The target is maltose O-acetyltransferase from Bacteroidales.

Target sequence: MGRNCQISWRAVIDRANPKGIHIGDNTRIALEALIIAHDYSRGTHMWCDTYIGHHCVIGGRAIILPGVTLGNHVFVGAGSVVTKSFPDNCLIAGNPARIIRTGIEISDKTQIIKSGELIKNRASVQ

Starting nanobody (VHH), numbered sequentially along the chain: EVQLVESGGGLVQPGGSLRLSCAASGFTFSLSIMSWVRQAPGKGLEWIGLILSSGTTKYNPSLKSLVTISRDNSKNTLYLQMNSLRAEDTATYYCARQNPESLDDGVDGLDYWGQGTTVTVSS

All structures and effects on binding described here are computed, not measured.

The first design carries S54V in the binder's CDR2 and scores below the starting sequence, which remains the baseline. Valine replaces a small hydroxyl side chain with a branched, nonpolar one that cannot form hydrogen bonds. Neither version has a reliable placement on the target, so the drop cannot be traced to a contact.

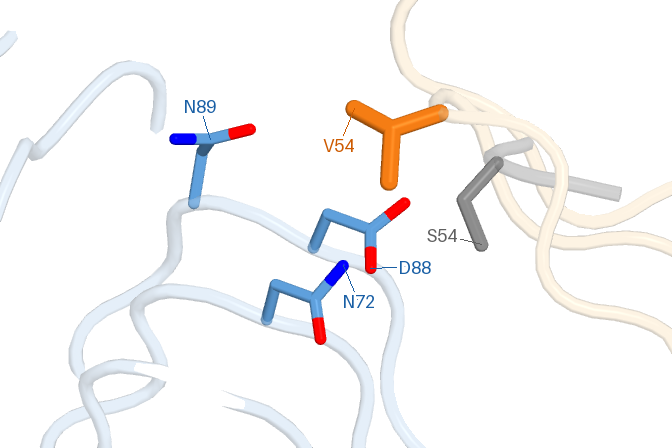
Binder substitution S54V, with the old side chain in gray, the new one in orange and target residues N72, D88 and N89 in blue. Throughout, dashed lines are the polar contacts of just the one model drawn; the text follows the consensus of the predictions, so the two can differ.

I33D, in CDR1, is disfavored by the calculation. A hydrophobic side chain gives way to a negative charge, which is generally costly to bury without a partner. That cost may apply here, but the binding geometry is uncertain both before and after the substitution.

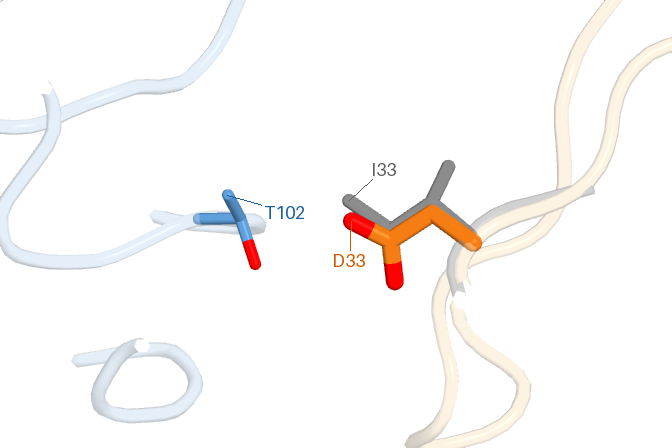
I33D and target residue T102, with the old binder laid onto the new pose.

With S53L in CDR2, the nanobody is predicted to bind worse. Leucine is much bulkier than serine and lacks its hydroxyl. The loop may have little room for it, although neither complex is defined well enough to show a clash.

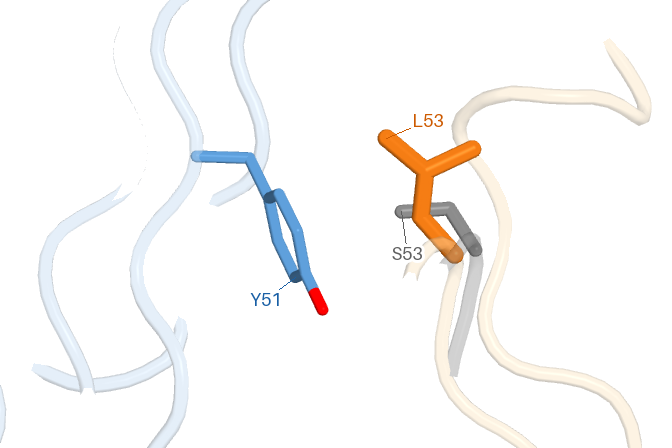
S53L and target residue Y51, with the old binder superimposed on the new pose.

P100N, in CDR3, also scores below the baseline. Proline's ring restricts the backbone, whereas asparagine is polar and allows more movement. A looser loop is one possible cause, but there are no dependable contacts against which to check that idea.

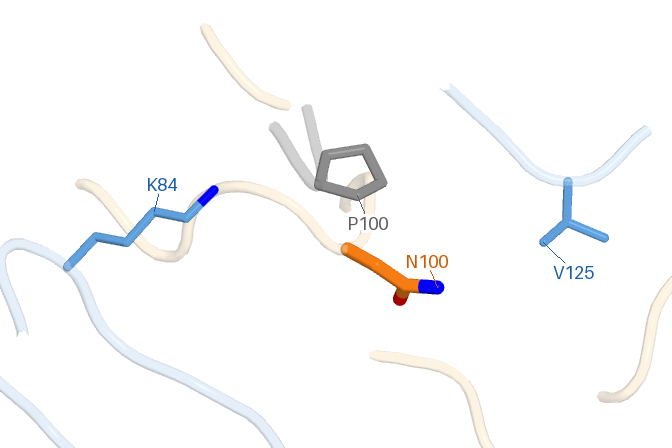
P100N, shown with target residues K84 and V125.

The L50R design is less likely to bind, by the model. At the start of CDR2, it exchanges a hydrophobic leucine for a long, positively charged arginine. The nanobody still finds no convincing position on the target, which leaves the reason open.

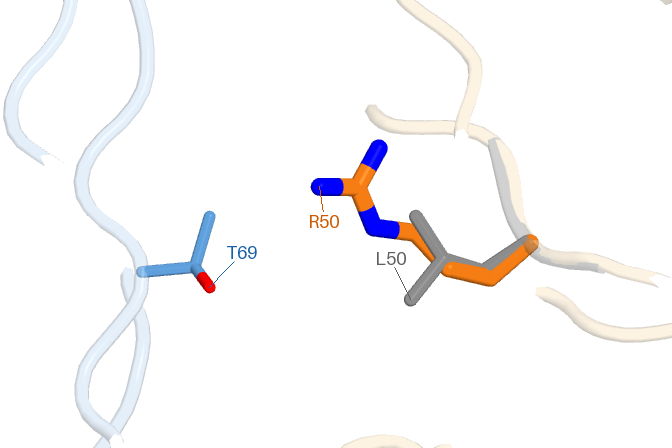
L50R and target residue T69, with the old binder overlaid on the new pose.

The calculation disfavors K58S, at the other end of CDR2. Serine keeps the position polar but gives up lysine's reach and positive charge. With both structures uncertain, it is unclear which property matters.

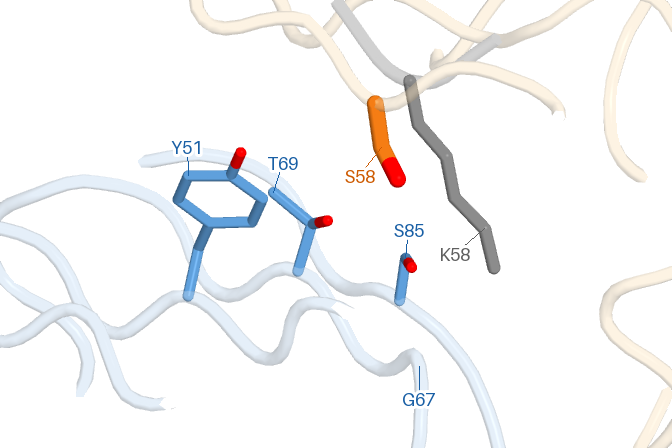
K58S, shown with target residues Y51, G67, T69 and S85.

E101A, in CDR3, is predicted to bind worse, so the starting sequence is still the baseline. Trimming glutamate to a methyl group removes a negative charge and any chance of a salt bridge from this position. No particular partner can be identified, because neither design docks reliably.

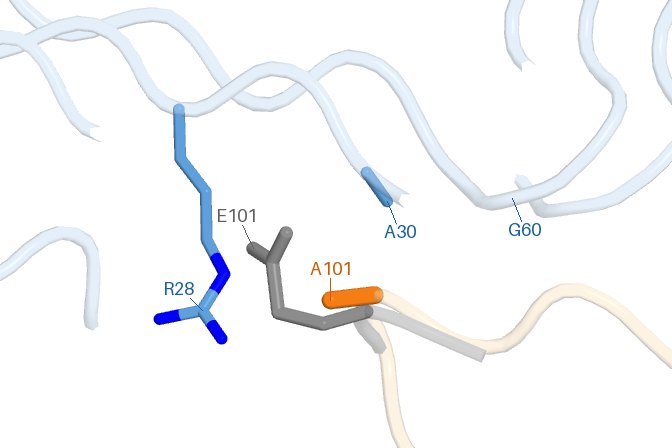
E101A and target residues R28, A30 and G60, with the old binder laid onto the new pose.

S53G, in CDR2, scores above the starting sequence and becomes the baseline. The nanobody now takes up a credible position, with G53 just grazing the target's D88. So faint a contact is unlikely to explain the gain. Glycine needs little space and permits backbone angles that other residues resist, so it may let CDR2 settle against the target. That reading also fits the earlier result with the larger leucine.

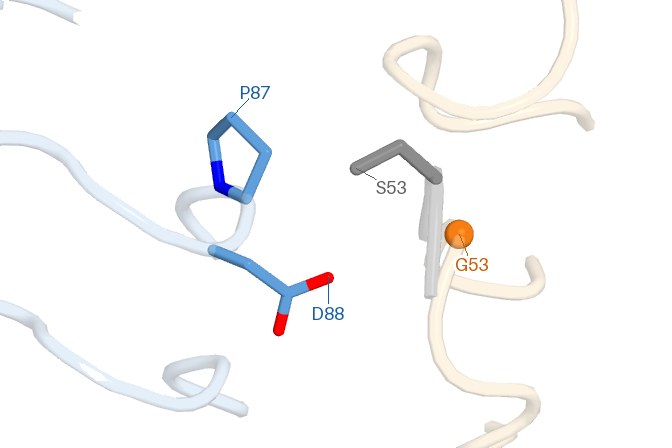
S53G, shown with target residues P87 and D88.

Adding T56I in CDR2 gives a design that is predicted to bind better, and it is carried forward with S53G. The old threonine rests against the target's T69, while isoleucine only brushes target residues T69, G71, N72 and D88. New contacts appear elsewhere: the binder's L52 packs against target P87, and its framework residue S62 forms a hydrogen bond with target H45. Isoleucine keeps threonine's branched shape but is larger and nonpolar, and the benefit may come from how it seats the surrounding segment more than from its own contacts.

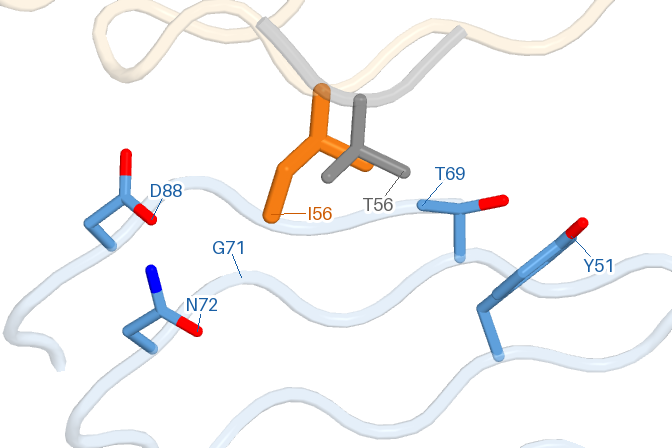
T56I, shown with target residues Y51, T69, G71, N72 and D88.

K58T scores below this new baseline and is set aside. The binder's lysine donates a hydrogen bond to the backbone of target G67, whereas the shorter threonine bonds to target T69. The binder also loses the contacts of P61 and S62 with target H45, along with the salt bridge from its E101 to target R98. One hydrogen bond is evidently no sure substitute for another. Since both serine and threonine are disfavored here, lysine's length or charge probably helps hold the wider interface together.

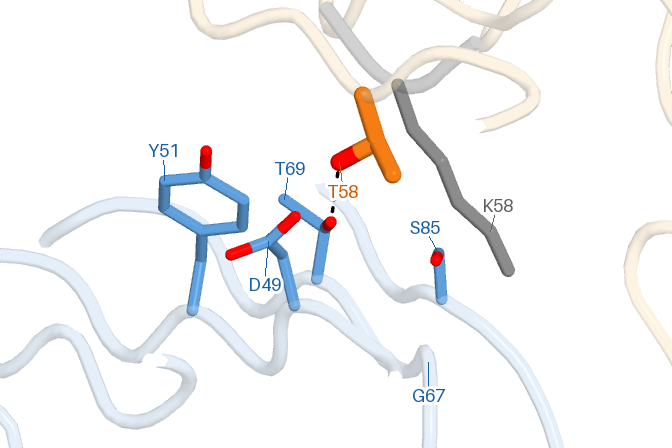
K58T, shown with target residues D49, Y51, G67, T69 and S85.

D105S, in CDR3, makes the nanobody far less likely to bind, by the model. In the baseline, the aspartate lies against target K84 and S85 and forms hydrogen bonds with both the backbone and the side chain of S85. With serine, the complex no longer has a well-defined arrangement. A short, neutral hydroxyl apparently cannot replace a carboxylate, which can accept several hydrogen bonds and complement the charge of the neighboring target lysine.

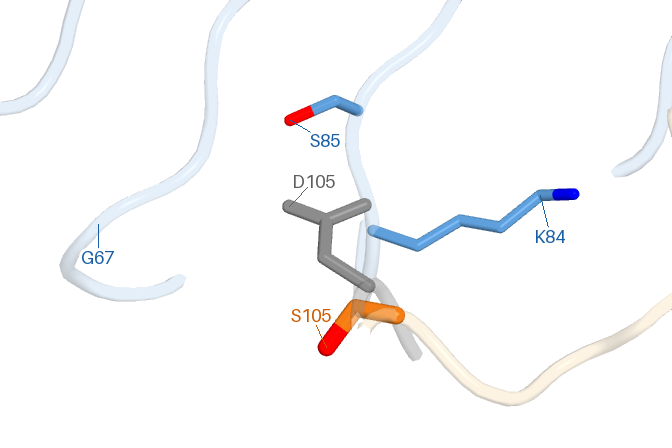
D105S, shown with target residues G67, K84 and S85.

Back in CDR2, S54I is disfavored by the calculation. The binder's S54 uses both its backbone and its hydroxyl to form hydrogen bonds with target D88. Isoleucine sits against the same aspartate but makes neither bond. Placing a nonpolar group beside a carboxylate is likely a poor exchange, and the earlier result with valine is consistent with a preference for a polar residue here.

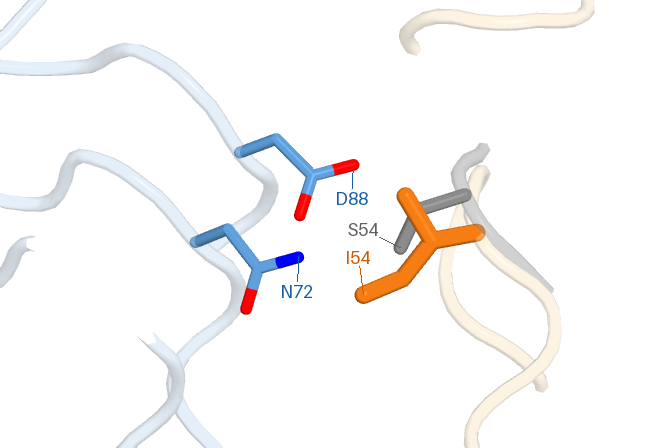
S54I, shown with target residues N72 and D88.

The D105P design scores far below the baseline. The aspartate's packing against target K84 and S85 and its hydrogen bonds to S85 give way to a complex with no trustworthy geometry. Proline could distort CDR3, but the much less restrictive serine also causes a large drop. The simplest inference covering both is that the position needs aspartate's carboxylate, and D105 stays.

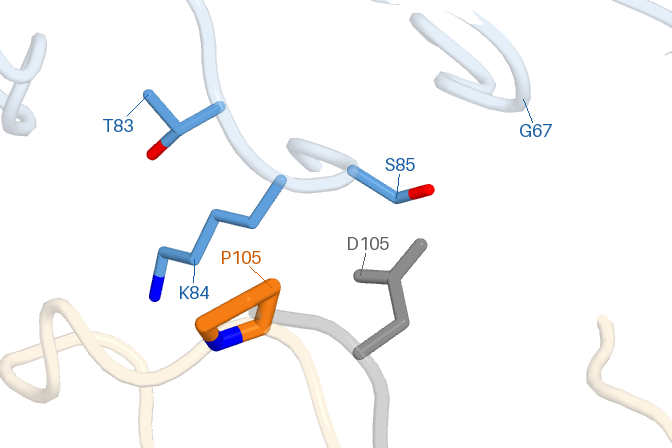
D105P, shown with target residues G67, T83, K84 and S85.

S32Y, in CDR1, is favored by the calculation and joins S53G and T56I in the baseline. Serine makes no consistent contact with the target, whereas tyrosine forms a hydrogen bond with the backbone of Q126, at the end of the target chain shown. The ring carries a hydroxyl much farther out and plausibly spans a gap that serine cannot. The backbone of the binder's P100 also gains a hydrogen bond to target K84, so part of the benefit may come through CDR3.

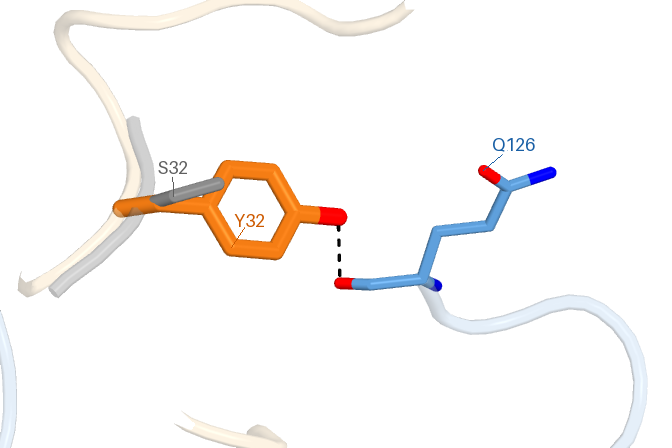
S32Y, shown with target residue Q126.

With E101T in CDR3, predicted binding is worse, and the baseline keeps its glutamate. In this baseline, the binder's E101 forms a salt bridge with target R122, having paired with target R98 in an earlier one. The short, neutral threonine makes only glancing contact with R98. Its binder neighbors lose their hold on target K84 as well: P100 gives up its backbone hydrogen bond and S102 its packing. Together with E101A, this suggests that a long, acidic side chain helps keep CDR3 in place.

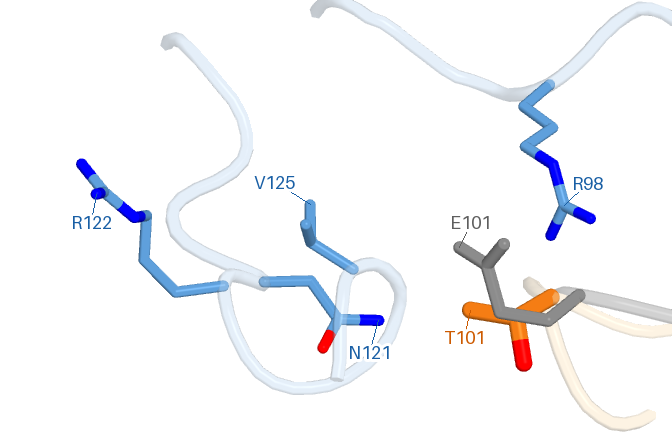
E101T, shown with target residues R98, N121, R122 and V125.

The best design of the series is S32Y/S53G/T56I. It scores far above the starting nanobody, and its interface is predicted with moderate confidence.

Final sequence: EVQLVESGGGLVQPGGSLRLSCAASGFTFSLYIMSWVRQAPGKGLEWIGLILGSGITKYNPSLKSLVTISRDNSKNTLYLQMNSLRAEDTATYYCARQNPESLDDGVDGLDYWGQGTTVTVSS

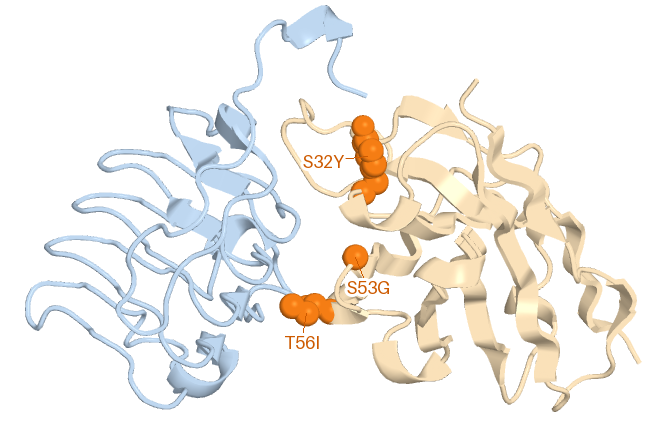
The whole final complex, with the target in pale blue, the binder in pale orange and the substitutions S32Y/S53G/T56I as orange spheres.

The predictions favor a binder that grips the target loop from T83 to D88 with polar contacts at both ends and hydrophobic packing between them. The most sensitive binder position tested is 105, where aspartate engages target K84 and S85. The binder's Q98, P100 and S102 also gather around K84, while its L103 makes a backbone hydrogen bond to target T83 and leans on target P96. Glutamate is preferred at binder position 101, within reach of a target arginine. In the middle, the binder's hydrophobic I33 covers target S85, F86 and P87, and its L52 meets target T69 and P87. At the other end, target D88 is best served by a small hydrogen bond donor, the binder's S54.

Around this core, the calculation prefers glycine at binder position 53 and isoleucine at 56, which lies against target Y51 in the final complex. It also favors side chains long enough to reach the target backbone: tyrosine at 32 for target Q126, and lysine at 58 for target G67. The binder's framework residues P61 and S62 add contacts with target H45.

The predictions argue most strongly against replacing the binder's D105. They also disfavor neutral replacements for E101, short side chains at 58, bulk at 53, nonpolar groups at 54 and, for less clear structural reasons, aspartate at 33, arginine at 50 and asparagine at 100.